# Reading a Charged and Greasy Surface: Binder Swaps on a Bacterial Pyrophosphokinase

The target is 2-amino-4-hydroxy-6-hydroxymethyldihydropteridine pyrophosphokinase from bacteria, an enzyme of folate biosynthesis. The binder is an antibody Fv, with heavy chain H: and light chain L:. Structures and outcomes alike are computed, the outcomes by scoring modelled interfaces; nothing here is measured.

The site poses a mixed problem. Greasy side chains lie among several positive ones, with a few acids nearby. A binder must cover the greasy parts, answer the positive charges and avoid setting like against like.

Target sequence: MEIAYIGVGSNIGPEENISNALRLLASSLSVTGISPFYRSKAVGTVDQPDFVNGVFRIRTGISARKLKFNVLRGIEDRLGRVRNADKNAPRTIDLDLLLYGELILQAADLTLPDPELTHYPFVGVPLKELEPTLRVPGTGKLLNEIFPLSPDAYDLVLLSDFTDGLRIIR

Starting binder: VH: QVQLVQSGAEVKKPGSSVKVSCKVSGGSLDGYANNWVRQAPGQGLEWMGRIVLFFEKINYAQKFQGRVTITADESTSTAYMELSSLRSEDTAVYYCARDDLFEEGEIWGQGTMVTVSS VL: DIQMTQSPSSLSASVGDRVTITCQASQDISQLLNWYQHKPGKAPNLLISDGIYRQTGVPSRFSGSGSGTHFTFTISSLQPEDIATYYCQHYQTTAPDTFGQGTKLEIK

Here is the predicted structure of the unmutated complex.
């Protein structure tokens, strides 16, 4: 059994789609933690809806590749994600494998730890709050060393009622 | 113990259809990828299609697109594969197989011989 | 659909020999490739997943390597019980699968 962290994002019906993703994950895998969820501005095209982002912690016995390519991708497809050339297009749901135990992996289709974890506050800040003592594998750094500021300094707006609702679903 | 039990052998005329059933004994269809694979005499394994109820997803091999229909009945824990417009080269043993989505595990049915002859 | 080309289509080897089977995909499939053993009268048996991961209970003489379009399956020291037909398979639960045509392995 390993502990994995799933980055969650949506900007089409995000409250419904994120809740549905959680119900699907929780029906089959042990969801052991839910970070605070935040609203942020979409990257790229300026006329897109805001994103809602957070992190789920899970416990799993399947491999990182089976988790990413079979489970997470399967849930994304079921929830109506359309994959197209515009990687910044609006999305019903993104489920990204951020960490899988202490695994360090560099492959063309899977990099662990996910580089977005240390690059984007909308990924790193929720994870920091879920796991304040976690050191990023390979770097040895705490997330608080990478993202030391309060969420509002990163233009992240806490969705406390939504976050509480997710924790009840779990 | 969980088993996949398939319907019995069938003899069919060219141009007709066949529907093979695959019942999960002692379990359910949910949480699994349910595949159909055939093997014609003297030939290799040939993947035909898959239904994954948990993801609400069905995929078919291009070769069978338009002739194959895969369905499932959750109330009876039974998957079905229907192949239409049968030809003599469709004579084969048809297998159902399931792969666990969330744990390791793969189970195969006993196979169903379908013979297409005039 | 992705085409999978196995080589050779058949081969004979002696007990203790090293056996190598190759599989080539028509496009980059990363490591999304399985190796199966199929013996007459039995269900196919998954030996190697994701190109390199040996399944539980599979003897260490079986191994896989490769990524992208070129994959290799090896039996380091052939045993009598290894007589079977071997298949590579491209797999993904959200996309069509494809088997290679198979490699029939016999003991001399």
């Amino acid at each position: 059994m390993e502990i994995a962290y799933i980055g969650v994002g949506s900007n089409i019906g995000p409250e419904e789609n994120i809740s549905n993703a959680l119900r699907l994950l929780a029906s089959s895998l042990s969801v052991t933690g839910i970070s605070p969820f935040y609203r942020s501005k979409a990257v790229g095209t300026v006329d897109q809806p805001d994103f809602v982002n957070g992190v789920f912690r899970i416990r799993t016995g399947i491999s990182a590749r089976k988790l990413k390519f079979n489970v997470l991708r399967g849930i994304e497809d079921r929830l109506g994600r359309v994959r197209n050339a515009d990687k910044n297009a609006p999305r019903t749901i993104d489920l990204d494998l951020l960490l899988y135990g202490e695994l360090i992996l560099q492959a063309a289709d899977l990099t662990l730890p996910d580089p977005e974890l240390t690059h984007y506050p909308f990924v790193g800040v929720p994870l920091k709050e879920l796991e304040p003592t976690l050191r990023v594998p390979g770097t040895g750094k705490l997330l608080n060393e990478i993202f030391p500021l309060s969420p509002d300094a990163y233009d992240l707006v806490l969705l406390s009622d939504f976050t509480d609702g997710l924790r009840i679903i779990r | 113990q969980v088993q996949l039990v398939q319907s019995g052998a069938e003899v069919k005329k060219p141009g007709s259809s066949v529907k093979v059933s695959c019942k999960v004994s002692g379990g359910s269809l949910d949480g699994y990828a349910n595949n159909w694979v055939r093997q014609a005499p003297g030939q290799g394994l040939e993947w035909m299609g898959r239904i994954v109820l948990f993801f609400e997803k069905i995929n078919y091999a291009q070769k069978f697109q338009g002739r194959v229909t895969i369905t499932a009945d959750e109330s009876t824990s039974t998957a079905y594969m229907e192949l239409s417009s049968l030809r003599s080269e469709d004579t084969a043993v048809y297998y159902c197989a399931r792969d666990d989505l969330f744990e390791e595990g793969e189970i195969w049915g006993q196979g169903t011989m379908v013979t297409v002859s005039s | 659909d992705i085409q999978m080309t196995q080589s050779p289509s058949s081969l004979s080897a002696s007990v203790g020999d090293r056996v190598t089977i190759t599989c080539q995909a028509s496009q980059d499939i990363s490591q999304l490739l399985n190796w199966y053993q199929h013996k007459p009268g039995k269900a196919p048996n998954l030996l190697i997943s994701d190109g390199i991961y040996r399944q539980t209970g599979v003897p260490s003489r079986f191994s896989g390597s490769g990524s992208g379009t070129h994959f290799t399956f090896t039996i380091s020291s052939l045993q009598p019980e290894d007589i079977a037909t071997y298949y590579c398979q491209h797999y993904q639960t959200t996309a069509p699968d494809t088997f290679g045509q198979g490699t029939k392995l016999e003991i001399k």

Residues are numbered sequentially along each chain shown, not by an antibody scheme. In the starting model, H:Phe54, H:Phe55 and H:Phe102 cover greasy ground around target Leu24, Leu29 and Val71, H:Glu56 pairs with target Arg78, and the light chain reaches target Arg65, Phe69, Asn70, Asp77 and Asp109.

## Step 1: H:F55Q

H:Phe55, in CDR-H2, lies against target Asn70, Val71 and Gly74. The swap puts a polar amide in place of the aromatic ring. Can it be ordered without worrying about losing binding?

**Result:** No, binding likely drops, and by a large margin. The model no longer settles on a dependable placement, so no new contacts can be read. Glutamine probably covers the greasy part of this patch less well. The best design so far keeps H:Phe55.

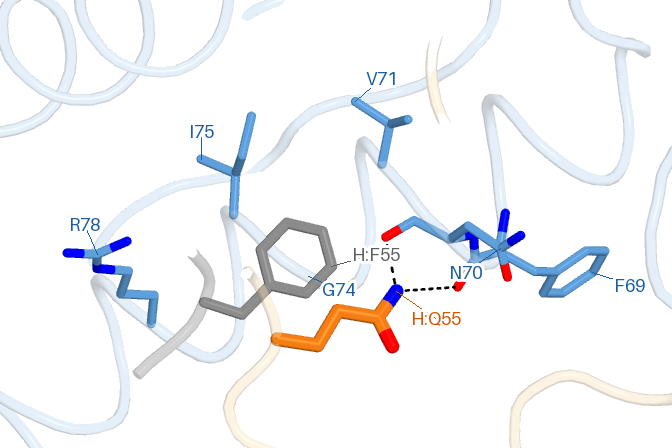
H:F55Q with target Phe69, Asn70, Val71, Gly74, Ile75 and Arg78; the old side chain is gray, the new one orange and the target blue. The close-ups each come from a single predicted structure, whose polar contacts are dashed; the text goes by what most predictions agree on, which may be fewer bonds.

## Step 2: H:L101E

H:Leu101, in CDR-H3, only grazes target Ile62, Lys66 and Val71. The swap brings a negative charge near a lysine. How does the variant stack up against the best design so far on binding?

**Result:** Far behind it, by prediction. The binder's placement becomes uncertain. A possible attraction to Lys66 evidently does not rescue the design; a charged group may sit poorly beside Ile62 and Val71. Leucine stays.

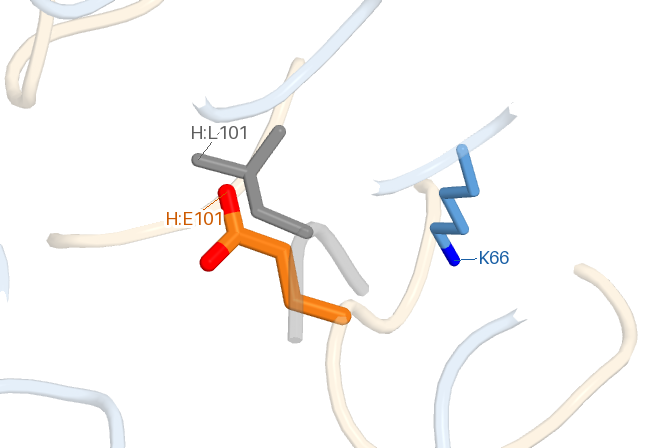
H:L101E laid onto the earlier design's pose, with target Lys66.

## Step 3: H:E56V, H:F102M and L:Q92H

Three swaps come together. H:Glu56 forms a salt bridge with target Arg78, H:Phe102 covers target Ser28, Leu29 and Val71, and L:Gln92 lightly touches target Phe69, Asn70 and Arg73. How would you describe their joint impact on binding?

**Result:** Negative, most likely, and strongly so. No reliable arrangement emerges. Losing the charge opposite Arg78 and the ring over Leu29 could each hurt, but the trio cannot say which swap matters. None is kept.

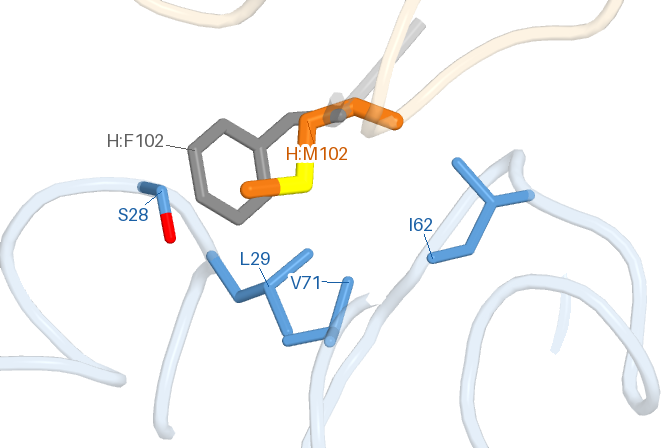
H:F102M with target Ser28, Leu29, Ile62 and Val71.

## Step 4: L:T94R

L:Thr94, in CDR-L3, rests against target Asp77. The swap offers that acid a long, positive partner. Label the variant as gain, loss or neutral with respect to binding.

**Result:** Neutral, by prediction. L:Arg94 does form a salt bridge with Asp77 and lies along target Arg73 and Gly74, but it also comes near target Arg83, another positive charge. Repulsion there may offset the new attraction. Contacts elsewhere shift too: H:Asp100 loses its backbone hydrogen bond to Lys66. The best design so far keeps threonine.

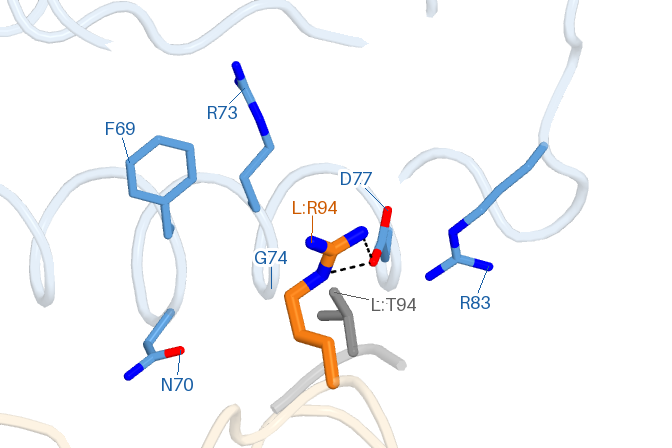
L:T94R with target Phe69, Asn70, Arg73, Gly74, Asp77 and Arg83.

## Step 5: H:F102T

H:Phe102 returns, this time alone. Its ring covers target Ser28, Leu29 and Val71, and the swap leaves a small, partly polar side chain. How is the thermodynamic favourability of binding affected?

**Result:** It is predicted to go down, by a lot. The modelled complex loses its dependable pose. Threonine is probably too small and too polar to replace the ring's greasy cover. Phenylalanine stays.

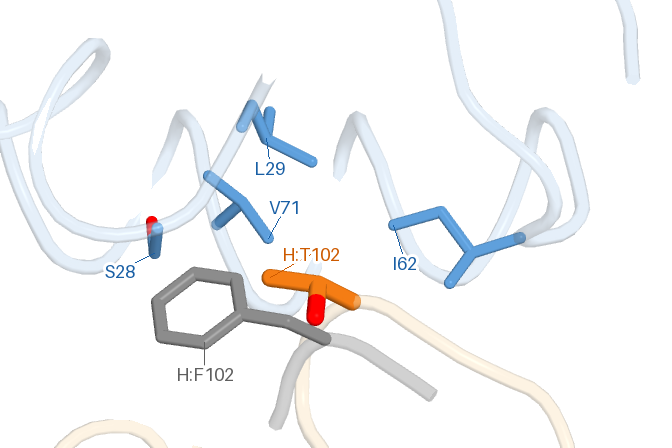
H:F102T with target Ser28, Leu29, Ile62 and Val71.

## Step 6: H:F102L

The same position now receives leucine, which is greasy like phenylalanine but has no aromatic ring. The contacts at stake are again target Ser28, Leu29 and Val71. Can this swap be ordered without worrying about losing binding?

**Result:** No, binding likely drops, again by a wide margin, and the placement is not trustworthy. Since a greasy replacement also fails, the size or aromatic character of phenylalanine seems to matter here, beyond greasiness alone. Phenylalanine stays.

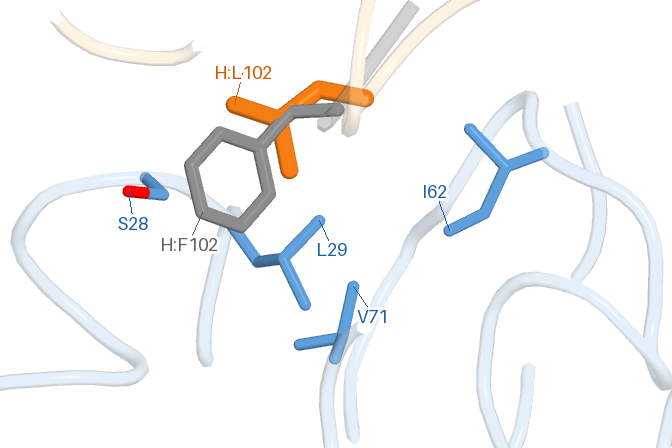
H:F102L with target Ser28, Leu29, Ile62 and Val71.

## Step 7: H:L101W

H:Leu101, with its light contacts to target Ile62, Lys66 and Val71, is now exchanged for a much larger aromatic residue. How does the variant stack up against the best design so far on binding?

**Result:** Far behind it, by prediction, with no settled pose. Glutamate failed here as well, so neither charge nor bulk is favored. A side chain of leucine's modest size and greasy character may simply fit best. Leucine stays.

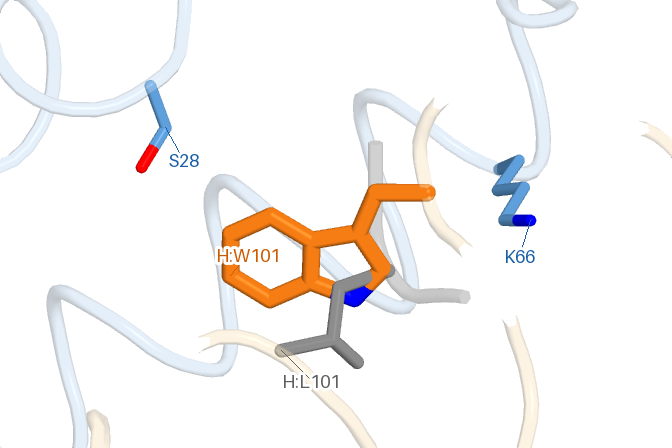
H:L101W laid onto the earlier design's pose, with target Ser28 and Lys66.

## Step 8: L:S30K

L:Ser30, in CDR-L1, hydrogen-bonds to target Arg65 and Asp109 and rests against Asp109. The swap supplies a long, positive side chain. How would you describe its impact on binding?

**Result:** Positive, most likely. L:Lys30 still rests against Asp109, and its positive charge probably suits that acid. Elsewhere, H:Lys57 gains a salt bridge with target Asp77, L:Gln31 a backbone hydrogen bond to Asp109, and L:Tyr53 contact with Arg65. L:Lys30 is carried forward in the new best design so far.

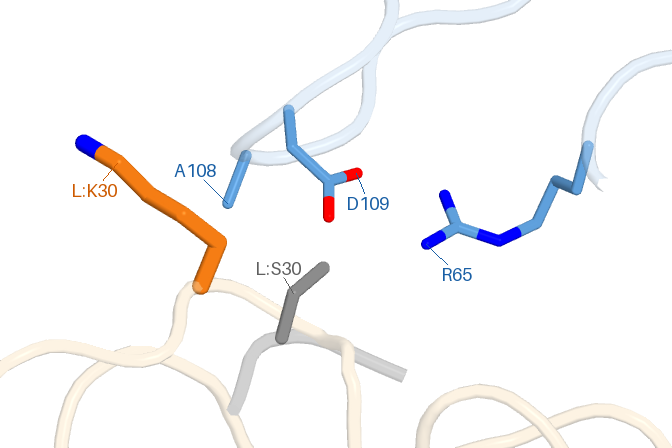
L:S30K with target Arg65, Ala108 and Asp109.

## Step 9: H:E56G, L:K30T and L:A95P

Three swaps again arrive together. H:Glu56 pairs with target Arg78, L:Lys30 rests against target Asp109, and L:Ala95 has no steady target contact. Label the variant as gain, loss or neutral with respect to binding.

**Result:** Loss, by prediction, and a large one. The pose is no longer dependable. Two charged side chains that face opposite charges disappear, which may contribute, but the share of each swap is unknown. All three are dropped.

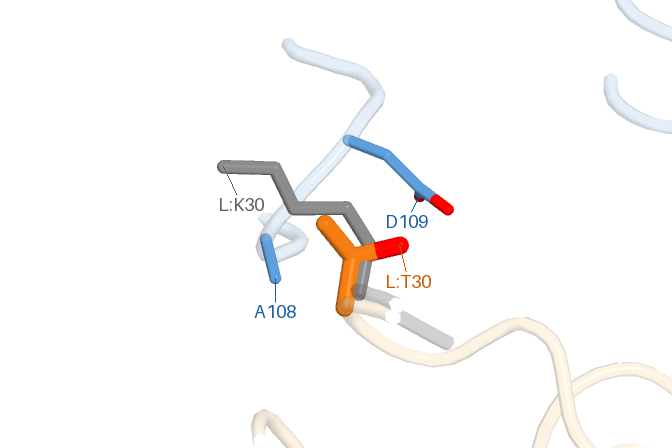
L:K30T laid onto the earlier design's pose, with target Ala108 and Asp109.

## Step 10: L:Q31G

L:Gln31, in CDR-L1, uses its side chain to hydrogen-bond to the backbone of target Ala108, and its own backbone to bond to target Asp109. Glycine removes the side chain. How is the thermodynamic favourability of binding affected?

**Result:** It is predicted to go down. L:Gly31 merely brushes target Arg65, and both earlier hydrogen bonds are gone. H:Lys57 also loses its salt bridge with Asp77. The missing polar side chain is a likely part of the cost. Glutamine stays.

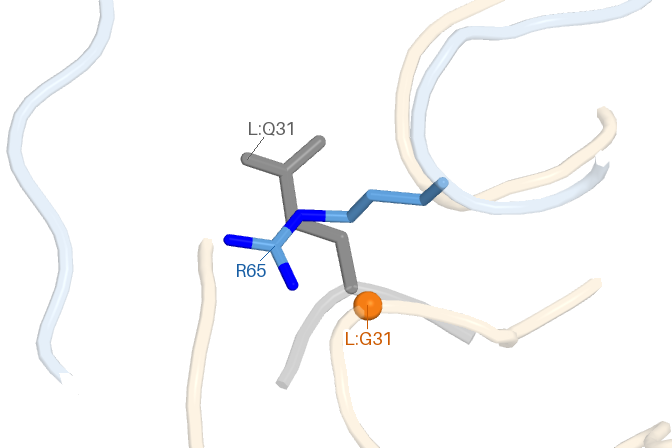
L:Q31G, with the old binder laid onto the new pose, and target Arg65.

## Step 11: L:R54L

L:Arg54, in CDR-L2, has no steady contact with the target. The swap trades its positive charge for a greasy side chain. Can it be ordered without worrying about losing binding?

**Result:** Yes, binding should hold steady. L:Leu54 finds no steady contact either, which fits the flat outcome. H:Phe55 loses touch with target Ile75, without visible consequence. The best design so far keeps arginine.

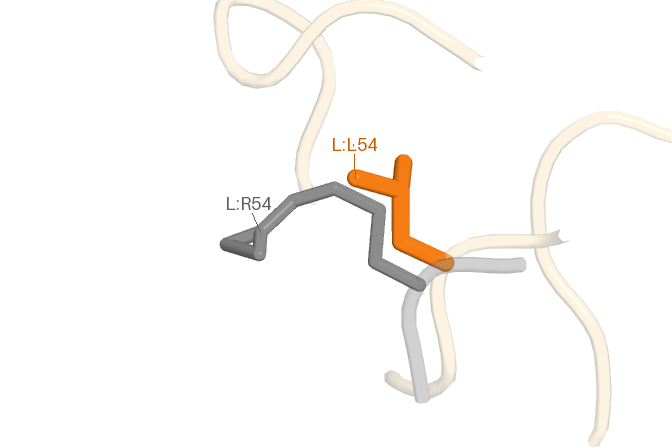
L:R54L, with no target residue close enough to be drawn.

## Step 12: L:Y91D

L:Tyr91, in CDR-L3, makes no steady target contact. The swap replaces its ring with a negative charge. How does the variant stack up against the best design so far on binding?

**Result:** Behind it, by prediction. L:Asp91 makes no steady contact, while H:Lys57 loses its salt bridge with target Asp77. That distant loss may contribute, but the contacts do not explain how this swap causes it. Tyrosine stays.

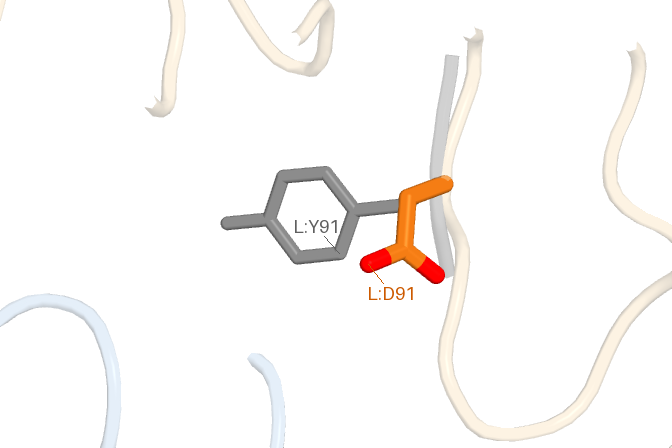
L:Y91D, with no target residue close enough to be drawn.

## Step 13: L:Y91D, L:Q92L and L:D97S

The same aspartate now comes with two companions in CDR-L3. In the best design so far, none of the three original residues has a steady target contact. How would you describe their joint impact on binding?

**Result:** Positive, most likely. L:Asp91 now forms a salt bridge with target Lys66 and a backbone hydrogen bond to target Asn70. L:Leu92 grazes Phe69 and Asn70, and L:Ser97 touches nothing steadily. Opposite charges at Lys66 plausibly help, but L:Y91D alone fell behind, so the gain depends on the company it keeps. Which companion matters is unresolved. All three swaps are carried forward with L:Lys30.

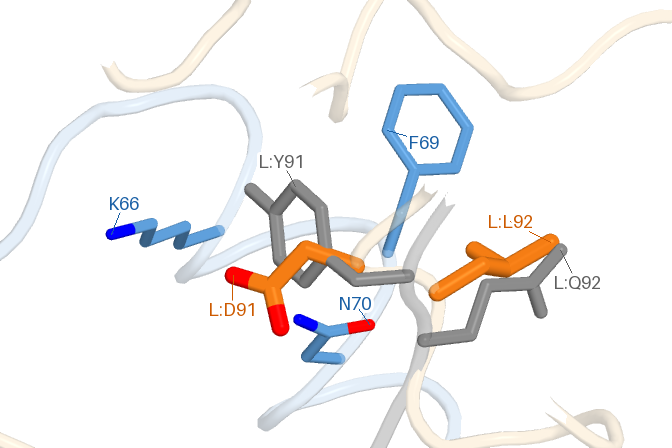
L:Y91D and L:Q92L, with the old binder laid onto the new pose, and target Lys66, Phe69 and Asn70.

## Step 14: L:D28G

L:Asp28, in CDR-L1, sits near target Asp109, negative beside negative. Glycine removes the binder's charge. Label the variant as gain, loss or neutral with respect to binding.

**Result:** Loss, by prediction, and a large one. The whole pose shifts. H:Lys57 regains its salt bridge with target Asp77, but H:Glu104 loses one with Lys66 and L:Lys30 its backbone hydrogen bond to Arg65. Relieving the like charges does not pay, and the contacts do not clearly say why. Aspartate stays.

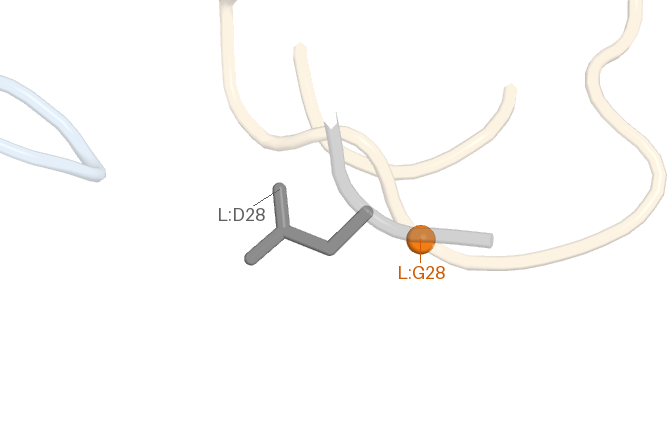
L:D28G, with the old binder laid onto the new pose and no target residue close enough to be drawn.

## Step 15: L:T93F

L:Thr93, in CDR-L3, rests against target Asn70 and hydrogen-bonds to it through both backbone and side chain. The swap gives up the side-chain hydroxyl for an aromatic ring. How is the thermodynamic favourability of binding affected?

**Result:** It is predicted to go up. L:Phe93 keeps the backbone hydrogen bond and its contact with Asn70, and H:Phe102 gains a backbone-to-backbone hydrogen bond with target Gly61. The ring's larger surface may outweigh the lost side-chain bond. L:Phe93 joins the swaps carried forward.

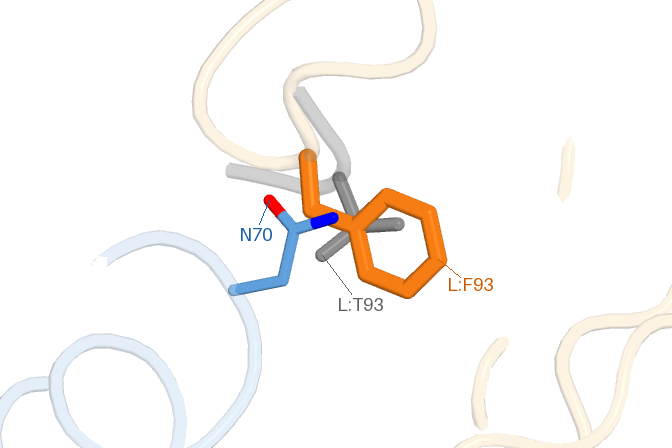
L:T93F with target Asn70.

## Step 16: H:E106T, L:G51A and L:I52T

One swap falls in CDR-H3 and two in CDR-L2. None of the three original residues has a steady target contact. Can they be ordered together without worrying about losing binding?

**Result:** No, binding likely drops. The new residues make no steady contacts, and L:Lys30 no longer rests against target Asp109. That loss is a possible cause, but the contacts do not show which swap brings it about. None is kept.

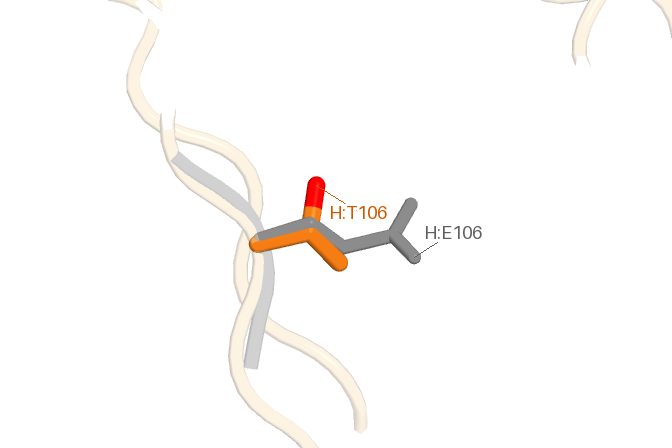
H:E106T, with no target residue close enough to be drawn.

## Step 17: H:G31N

H:Gly31, in CDR-H1, just grazes target Ser28. Asparagine adds a polar side chain that could reach it. How does the variant stack up against the best design so far on binding?

**Result:** Roughly level, by prediction. H:Asn31 does hydrogen-bond to Ser28 and rests against it, yet the outlook barely moves. Perhaps the new polar contact only repays what it costs to strip water from both partners. Glycine stays.

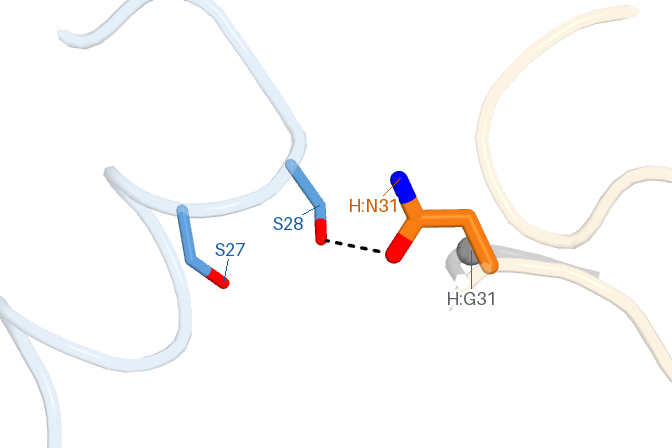
H:G31N with target Ser27 and Ser28.

## The best design overall

The design from Step 15 finishes ahead. It carries L:S30K, L:Y91D, L:Q92L, L:D97S and L:T93F, and is predicted to bind far better than the starting binder. Its modelled interface is confident, though whether it really binds is unknown.

Final binder: VH: QVQLVQSGAEVKKPGSSVKVSCKVSGGSLDGYANNWVRQAPGQGLEWMGRIVLFFEKINYAQKFQGRVTITADESTSTAYMELSSLRSEDTAVYYCARDDLFEEGEIWGQGTMVTVSS VL: DIQMTQSPSSLSASVGDRVTITCQASQDIKQLLNWYQHKPGKAPNLLISDGIYRQTGVPSRFSGSGSGTHFTFTISSLQPEDIATYYCQHDLFTAPSTFGQGTKLEIK

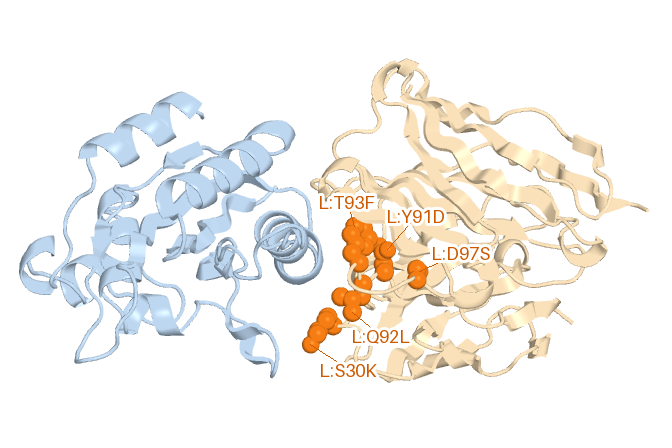
The whole final complex, with the target pale blue, the binder pale orange and the side chains that differ from the start as orange spheres.

## What this target wants from a binder

The predictions favor a heavy chain that keeps its greasy core. H:Phe102 should stay phenylalanine over target Leu29 and Val71, since threonine and leucine each fail alone. H:Phe55 is favored over glutamine beside Val71, and H:Leu101 over both a charge and a larger ring. H:Glu56 suits target Arg78 by charge, but it was replaced only alongside other swaps, so its own weight is uncertain.

On the light chain, position 30 favors lysine over serine, near target Asp109. Position 31 favors glutamine over glycine, and position 93 an aromatic ring against Asn70. An acid at position 91 can face Lys66, but is favored only together with L:Leu92 and L:Ser97. L:Asp28 is best left alone, even though its charge looks unhelpful.

Avoid trimming the phenylalanines, and avoid judging a swap by one new contact: L:T94R and H:G31N both gain bonds without a predicted benefit. Residues away from the target also deserve care, because L:R54L appears harmless while L:Y91D alone does not.